# Changing a nanobody against a Streptomyces DUF3253 protein

The target is a DUF3253 domain-containing protein from Streptomyces.

Target sequence: MDFNITAQEEALLLRIREDLHAGSTPREDDLAAELGDEVRGRVRSLGARGWLVVRPAPDGTVYVEGLSSLAESALSNRRDVGDQ

Starting nanobody, numbered sequentially rather than by an antibody scheme: QVQLQESGGGLVQPGGSLRLSCAASGFTFRHYIMSWVRQAPGEGREWVSYIIARSGRAYYADSVKGRFTIARDNVKNTLYLLMDSLKSDDTAVYYCARVGFAADDVTNPDGYDVWGQGTQVTVSS

Backbone model:
Amino acid sequence: MDFNITAQEEALLLRIREDLHAGSTPREDDLAAELGDEVRGRVRSLGARGWLVVRPAPDGTVYVEGLSSLAESALSNRRDVGDQ
Amino acid sequence: QVQLQESGGGLVQPGGSLRLSCAASGFTFRHYIMSWVRQAPGEGREWVSYIIARSGRAYYADSVKGRFTIARDNVKNTLYLLMDSLKSDDTAVYYCARVGFAADDVTNPDGYDVWGQGTQVTVSS
């Protein structure tokens, strides 16, 4: 898997991972409402590149079901600063 | 009432050190890339350093590499810039800024969506 992601892609992955670990499955529409419409393309790109598992929802939006297991491993190998 | 407030600027001799702080409030600090930008009199804004959200990886402009260290404390919602080996060329107002998720180029200050008031750093021989 290509581990080259941009700073913004990493920030978005970490934001989404926080929701997933808390038991939420964040919806693209809600992420865009909070963070701006530009994140829609990043969600789709990360899904297509195998970082996110993205599913259609009945109301026409998509939601993030999870990170791929390889993506979870890749993010866990990164060092946190000011741990939360 | 999203707010950033810098402190720690001052007058220092060449070769000296300063530590800048930036207190964040009104938003979930740990979710955002944070950046330091400086502006010398009569010049444009110059990106200095940014630090990625929870991972804490840091990136620096070539002009400050090896001399400056950016850090963040996500518990205290505070961003830091430790400046060592200061030179006269470092004289500027230093701004703390939040990099909104809409920004593509995180080194381009035009994309930053929240700014502090700035703190003056003067390096004088």
């Amino acid at each position: 898997m290509d581990f080259n992601i941009t700073a913004q892609e990493e920030a978005l992955l970490l934001r989404i991972r926080e929701d997933l670990h808390a038991g939420s499955t964040p919806r693209e529409d809600d992420l865009a409402a909070e963070l701006g419409d530009e994140v829609r393309g990043r969600v789709r790109s990360l899904g297509a590149r195998g970082w996110l598992v993205v599913r259609p929802a009945p109301d026409g939006t998509v939601y993030v079901e999870g990170l791929s297991s390889l993506a979870e491993s890749a993010l866990s190998n990164r060092r946190d600063v000011g741990d939360q | 009432q999203v707010q950033l407030q810098e402190s720690g600027g001052g007058l220092v001799q060449p070769g000296g050190s300063l530590r800048l702080s930036c207190a964040a409030s009104g938003f979930t600090f740990r979710h955002y890339i944070m950046s330091w930008v400086r502006q010398a009199p009569g010049e444009g804004r110059e990106w200095v350093s940014y630090i990625i959200a929870r991972s804490g990886r840091a990136y620096y402009a070539d002009s400050v590499k090896g001399r400056f260290t950016i850090a963040r404390d996500n518990v205290k919602n505070t961003l830091y810039l430790l400046m060592d080996s200061l030179k006269s060329d470092d004289t500027a107002v230093y701004y703390c800024a939040r990099v909104g998720f809409a920004a593509d180029d995180v080194t381009n200050p035009d994309g930053y969506d929240v700014w502090g008031q700035g703190t003056q750093v003067t390096v004088s021989s």

All structures here are computed, and the effect of each change is inferred from those predictions rather than measured.

## Design 1: G100V

Replacing G100 in the binder's CDR3 with valine is predicted to destabilize the complex severely. In the starting design, which is the first incumbent, this glycine makes a backbone hydrogen bond to target Q8. The variant cannot be placed reliably on the target, so there are no new contacts to inspect. Glycine allows tight turns and close approaches, and a β-branched side chain may interfere with either.

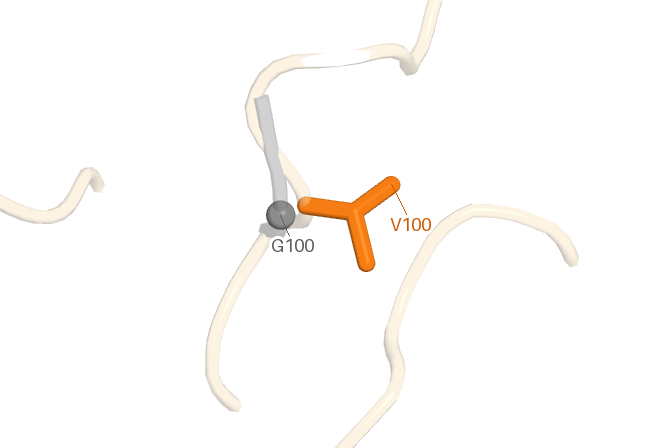
G100V, with no target residue near enough to draw; close-ups show the old side chain in gray, the new one in orange and any target residues in blue. Here and below, any dashes link polar atoms that lie close in one sampled model; a bond that most other predictions lack is treated as absent in the text.

## Design 2: D110A

D110A, further along CDR3, leaves predicted binding essentially unchanged. Neither the aspartate nor the alanine has a consistent contact with the target, which probably explains why removing the charge matters so little. The incumbent keeps D110.

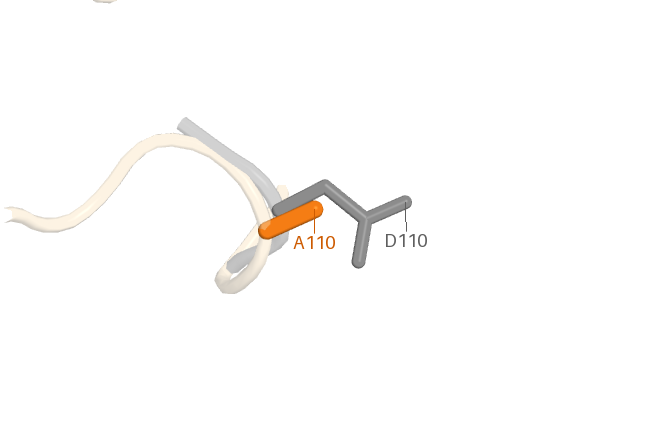
D110A, with no target residue close enough to show.

## Design 3: A102Y

Tyrosine in place of the CDR3 residue A102 is predicted to diminish binding. The alanine's methyl group rests against target E38, whereas the tyrosine variant has no dependable modelled position. A large ring may be hard to accommodate where the loop meets this target helix, and the change is dropped.

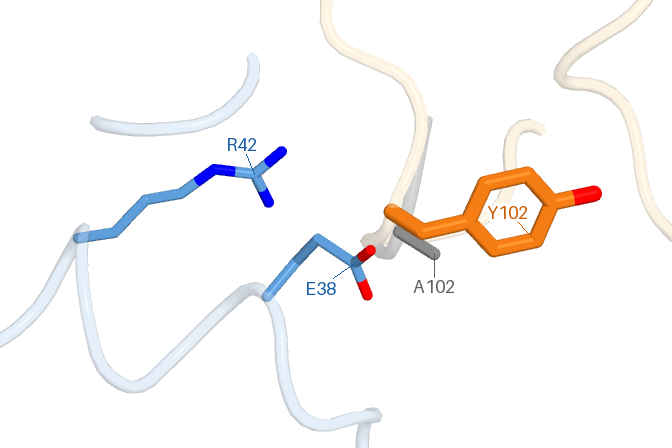
A102Y beside target E38 and R42.

## Design 4: Y32W

With Y32W in CDR1, the complex is predicted to be more stable, and this design becomes the incumbent. Tyrosine only grazes target L35, while tryptophan packs against it. The larger indole plausibly reaches a hydrophobic surface that the smaller ring leaves mostly uncovered.

Next door, binder H31 gains hydrogen bonds to target R15 and E34, and binder R54 no longer lies near the similarly charged target R17. The benefit may therefore come partly from adjustments around the new ring.

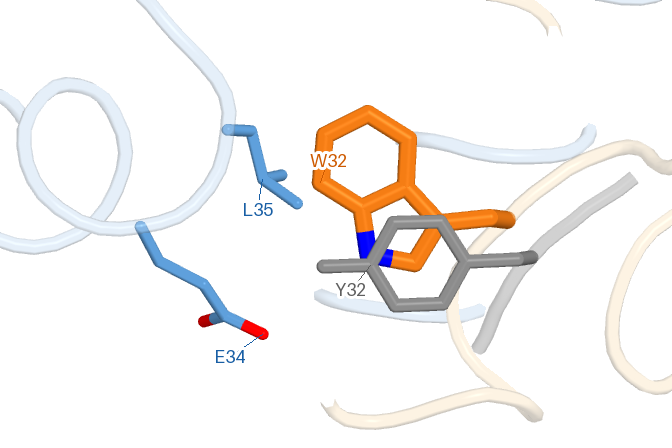
Y32W with target E34 and L35.

## Design 5: S55T

S55T adds a methyl group in CDR2 and is predicted to diminish binding sharply. The serine makes only glancing contact with target E10, L14 and R78, and with threonine the binder finds no trustworthy pose. Light contact does not guarantee spare room: a branch could crowd these neighbors or alter the CDR2 turn, though the contacts do not establish either. Serine stays.

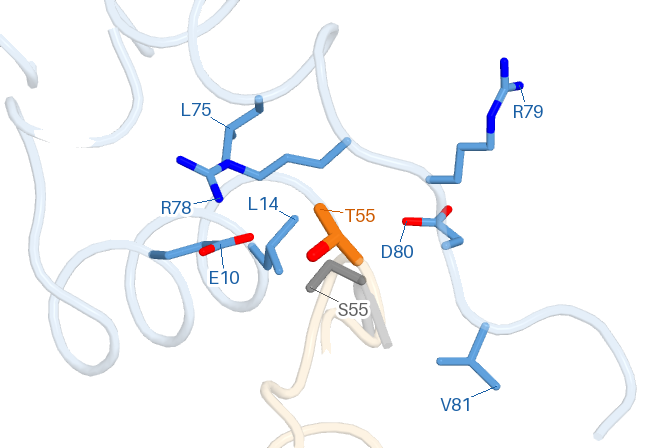
S55T laid onto the incumbent's pose, with target E10, L14, L75 and R78 through V81.

## Design 6: G100N

Asparagine at binder position 100 is predicted to destabilize the complex. The backbone hydrogen bond to target Q8 is present both before and after, so the contacts do not account for the loss. Taken with G100V, the result suggests that CDR3 depends on glycine's small size or backbone freedom here, and G100 is retained.

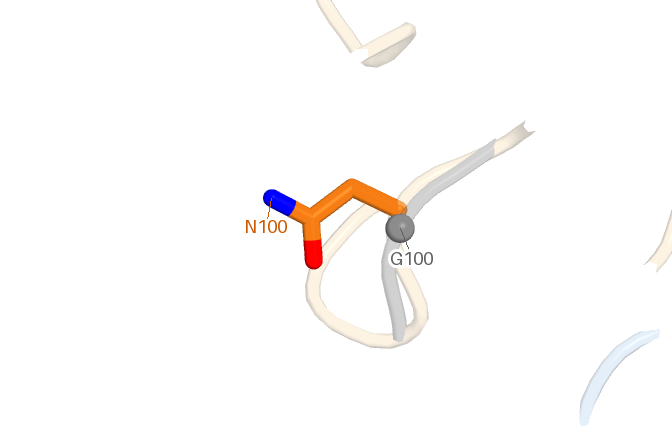
G100N, with no target residue within drawing range.

## Design 7: F101W

Predicted binding falls when F101 in CDR3 becomes tryptophan. Phenylalanine sits among target A11, L12, L35 and V39, a hydrophobic patch formed by two helical stretches, and makes a backbone hydrogen bond to R42. Tryptophan instead lies against target Q8, E9, L12, E38, V39 and R42, with a backbone hydrogen bond to T6.

The whole binder shifts. Its T28 and H31 gain contacts with target E34, but its R30 and H31 lose their bonds to E18, and its I33 leaves A11. The larger ring seems to fit the patch poorly, ending up in more polar surroundings at the expense of CDR1 contacts. The incumbent stands.

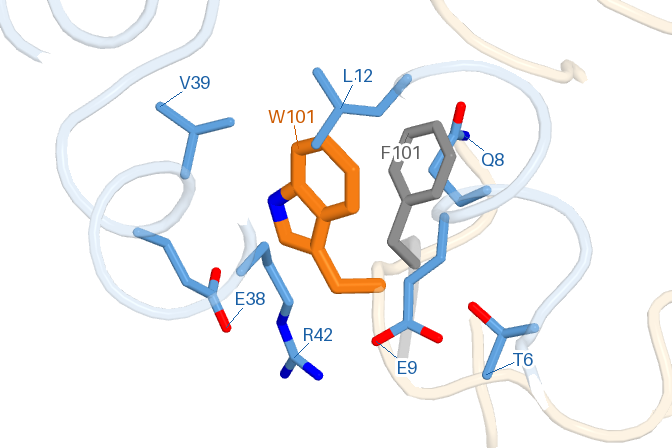
F101W with the old binder laid onto the new pose, among target T6, Q8, E9, L12, E38, V39 and R42.

## Design 8: A102K

A102K in CDR3 is predicted to destabilize the complex greatly. Since alanine touches target E38, a lysine might be expected to form a salt bridge there. In the model it lies against target R42 instead, putting two positive charges together.

The pose moves as well. Binder T28 picks up target E34 and L35, and binder H31 makes a backbone hydrogen bond to Q8, but the links from R30 and H31 to target E18 disappear, along with the packing of W32 on L35. Both lysine and tyrosine fare worse than alanine, so size is a plausible shared problem, with repulsion an added one for lysine. A102 remains.

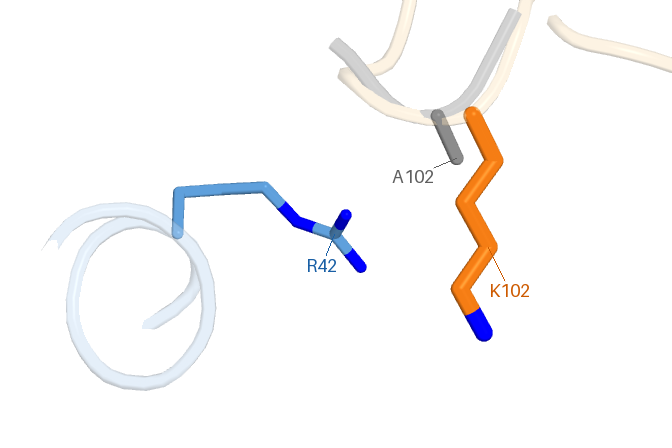
A102K and target R42, with the old binder laid onto the new pose.

## Design 9: F101M

Changing binder F101 to methionine is predicted to diminish binding. Methionine keeps the contacts with target L35 and V39 and the backbone hydrogen bond to R42, but gives up A11 and L12. In CDR2, contact with target A11 passes from A53 to I52. The slimmer chain covers only one side of the patch, which suggests that phenylalanine is valuable because it spans both. The change is not kept.

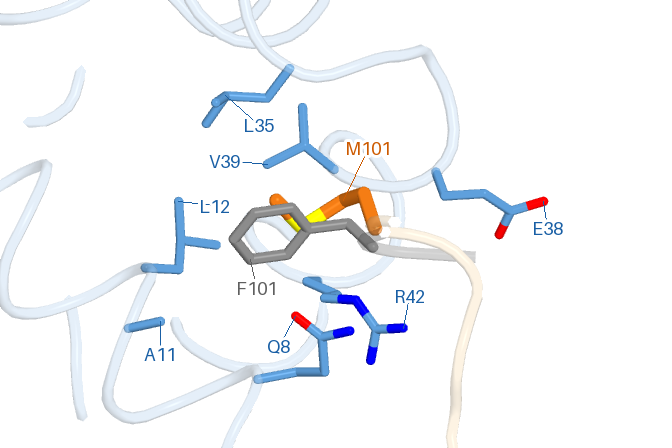
F101M among target Q8, A11, L12, L35, E38, V39 and R42.

## Design 10: H31D

H31D in CDR1 is predicted to boost binding, and it joins Y32W in the incumbent. Histidine hydrogen-bonds to target R15, E18 and E34 and leans on R15. Aspartate replaces this network with a salt bridge to R15 and a contact with L35.

There are apparent costs: D31 is near the acidic target E34, and binder A53 loses contact with A11. Binder R54 also now lies against target R15, adding packing but bringing like charges close. The likeliest reading is that the new salt bridge outweighs these drawbacks.

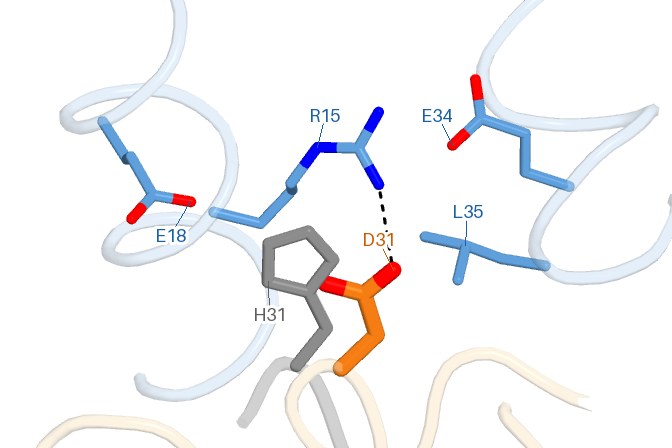
H31D with target R15, E18, E34 and L35.

## Design 11: N108D

The predicted stability of the complex is about the same after N108D. Like position 110, this part of CDR3 makes no lasting contact with the target with either side chain, so the added negative charge has no evident partner. The incumbent keeps asparagine.

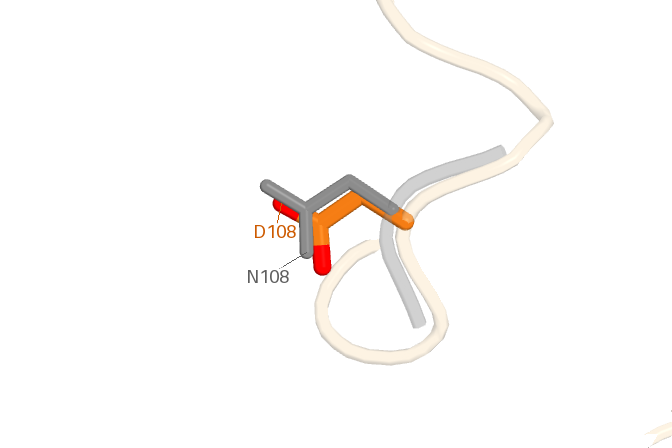
N108D, with no target residue near enough to appear.

## Design 12: R54M

Methionine in place of R54 in CDR2 is predicted to diminish binding substantially. In the incumbent, the arginine lies along target L14 and R15 and forms a salt bridge with E18. Methionine preserves that packing and removes the charge conflict with R15, but cannot pair with E18.

Elsewhere, binder D31 and W32 both lose target L35, and binder S55 loses a hydrogen bond to E10. The salt bridge may help hold both loops in place, making it worth the nearby repulsion. R54 stays.

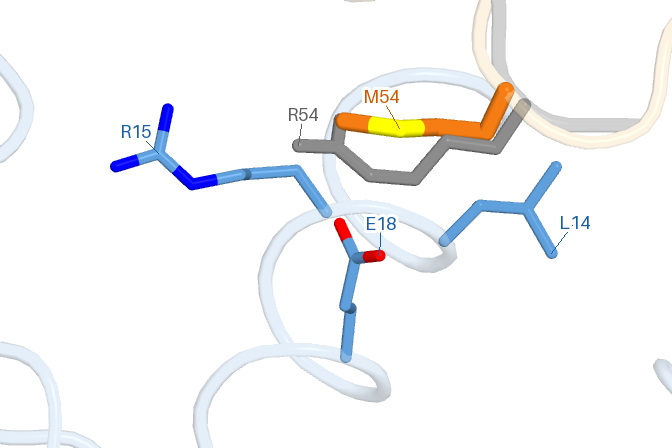
R54M beside target L14, R15 and E18.

## Design 13: F101W with D31 present

On the incumbent that now carries D31, F101W is again predicted to destabilize the complex. As before, tryptophan leaves target A11 and L35 for a more polar set of neighbors, and the backbone hydrogen bond moves from R42 to T6.

In the shifted pose, binder T28 bonds to the backbone of target E34, and binder D31 and W32 meet Q8. However, binder I33 loses Q8 and A11, and binder Y50 loses A7. The altered CDR1 apparently does not make room for the bigger ring, and phenylalanine is kept.

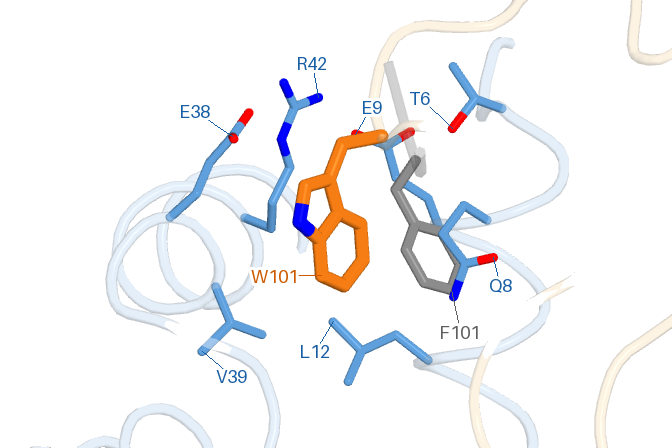
F101W in the D31 background, with the old binder laid onto the new pose and target T6, Q8, E9, L12, E38, V39 and R42 shown.

## Design 14: I52F

A large drop in predicted binding follows I52F in CDR2. Isoleucine sits against target A7 and E10, while the phenylalanine variant yields no reliable arrangement. A small residue such as A7 lets the binder come close to the helix, and a rigid ring probably needs more space than that leaves. The incumbent is unchanged.

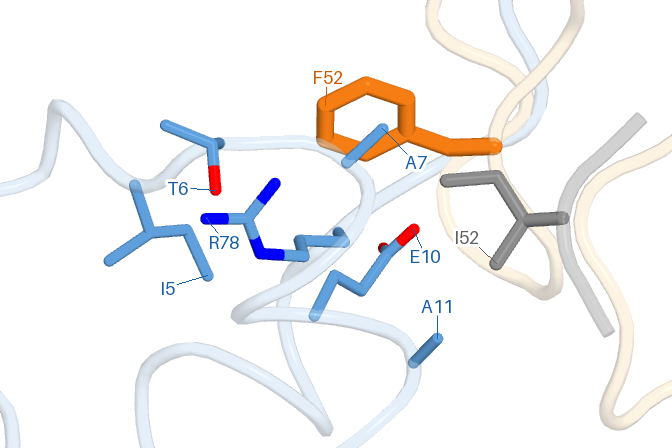
I52F with target I5, T6, A7, E10, A11 and R78.

## Design 15: F101Y

F101Y adds a hydroxyl to the CDR3 ring and is predicted to destabilize the complex severely. No convincing pose emerges, so the explanation rests on phenylalanine's surroundings: the side chains of target A11, L12, L35 and V39 offer no hydrogen-bond partner. A hydroxyl could be both too polar and too long for that site. F101 is retained, having outperformed tryptophan, methionine and tyrosine.

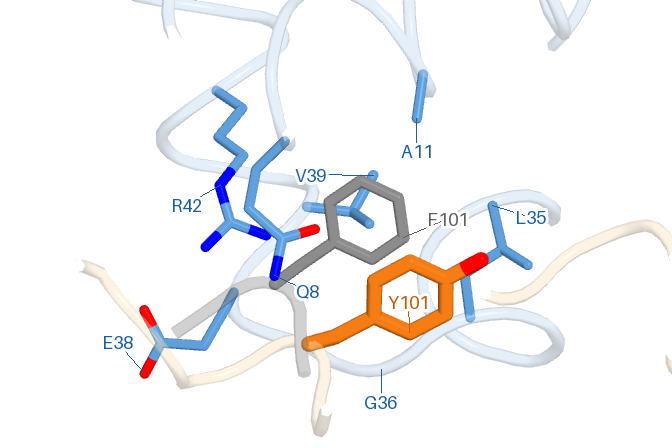
F101Y among target Q8, A11, L35, G36, E38, V39 and R42.

## Design 16: A53I

Isoleucine in place of A53 in CDR2 is predicted to stabilize the complex, and the change is carried forward. Neither residue contacts the target consistently in this comparison, so direct packing does not explain the gain. What does appear is a salt bridge from binder framework residue R72 to target D83. Isoleucine may settle CDR2 and the adjacent framework in a way that favors this pairing, but that link is an inference.

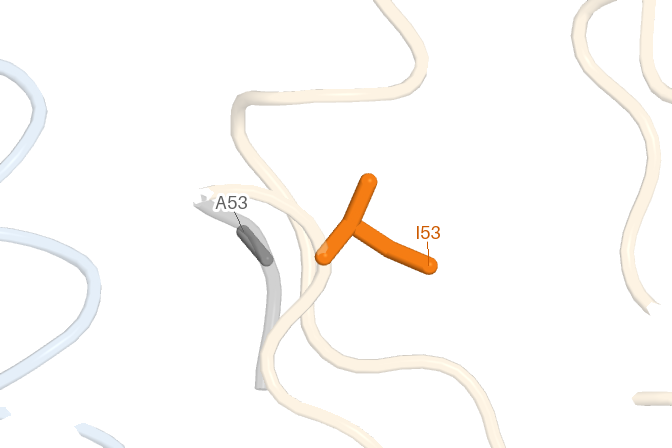
A53I, with no target residue close enough to draw.

## Design 17: V106G

V106G in CDR3 is predicted to diminish binding greatly. Valine covers target A7 and Q8, and without it the binder's placement becomes uncertain. Glycine removes that packing and also makes the loop more flexible, and either could contribute. The incumbent keeps valine.

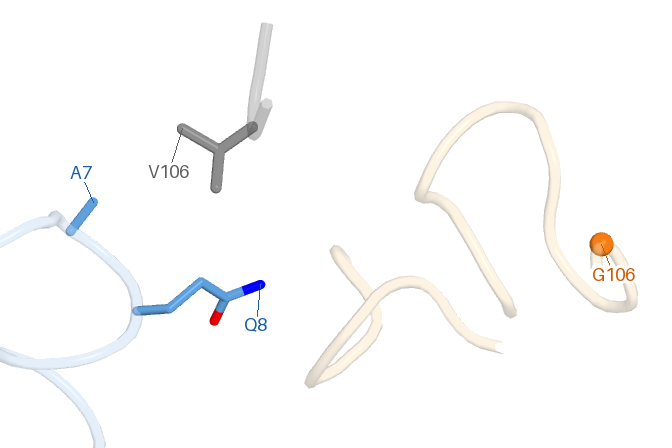
V106G laid onto the incumbent's pose, next to target A7 and Q8.

## Design 18: R54N

With asparagine at binder position 54, the complex is predicted to be much less stable. Asparagine still reaches target E18, but through a hydrogen bond instead of a salt bridge, and the packing on L14 and R15 is gone. Binder D31 also ends up near the like charge of E18. Methionine kept the packing and asparagine keeps a polar link, yet both fall far short, suggesting that this site favors arginine's combination of length and positive charge. R54 is kept.

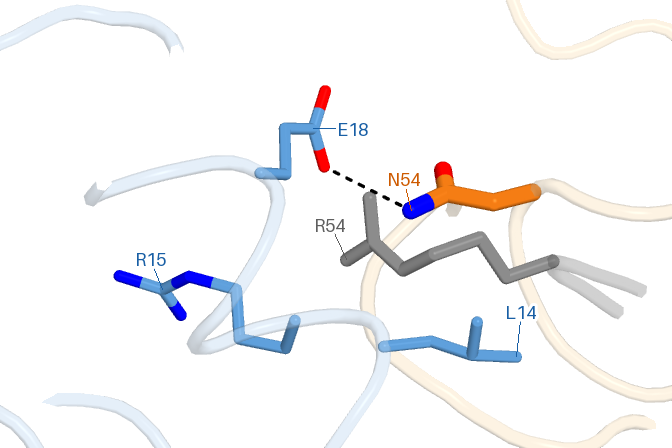
R54N beside target L14, R15 and E18.

## The final design: H31D, Y32W and A53I

The best design is Design 16, which carries H31D, Y32W and A53I. Together these changes are predicted to boost binding greatly over the start, and the interface is modelled with confidence.

Final sequence: QVQLQESGGGLVQPGGSLRLSCAASGFTFRDWIMSWVRQAPGEGREWVSYIIIRSGRAYYADSVKGRFTIARDNVKNTLYLLMDSLKSDDTAVYYCARVGFAADDVTNPDGYDVWGQGTQVTVSS

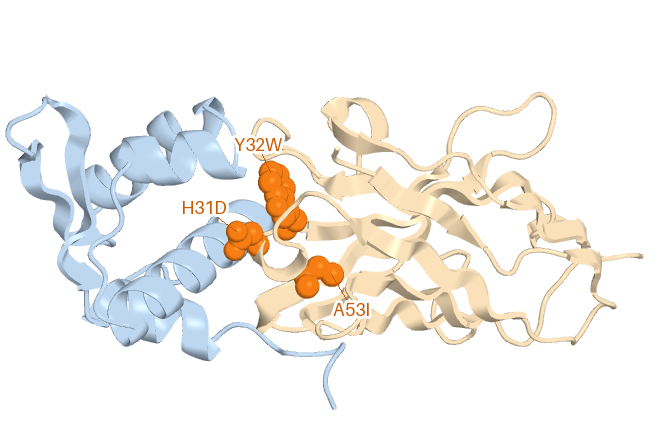
The final complex, with the target in pale blue, the binder in pale orange and the side chains of D31, W32 and I53 as orange spheres.

## What this target wants from a binder

In CDR3, the predictions favor phenylalanine at 101, spanning the hydrophobic surface around target A11, L35 and V39, with small neighbors in G100 and A102. Backbone hydrogen bonds tie this stretch to target Q8 and R42, and V106 supplies packing on A7 and Q8. Binder D104 pairs with target R42, although no design tests it.

In CDR1, they favor an acidic residue at 31 facing target R15 and a large aromatic at 32 reaching L35. In CDR2, they favor isoleucine at 52 against target A7 and E10, a long positive side chain at 54 for E18, and a small serine at 55 beside E10. Isoleucine at 53 appears to help indirectly. Salt bridges from binder R30, R57 and R72 to target E18, E10 and D83, respectively, also feature in the model but are not tested directly.

The predictions argue against adding bulk at binder positions 52, 55, 100 or 102, putting a positive charge beside target R42, reshaping the F101 side chain, neutralizing R54 or stripping the side chain from V106. The charge changes tried at 108 and 110, which make no steady contact with the target, have little predicted effect.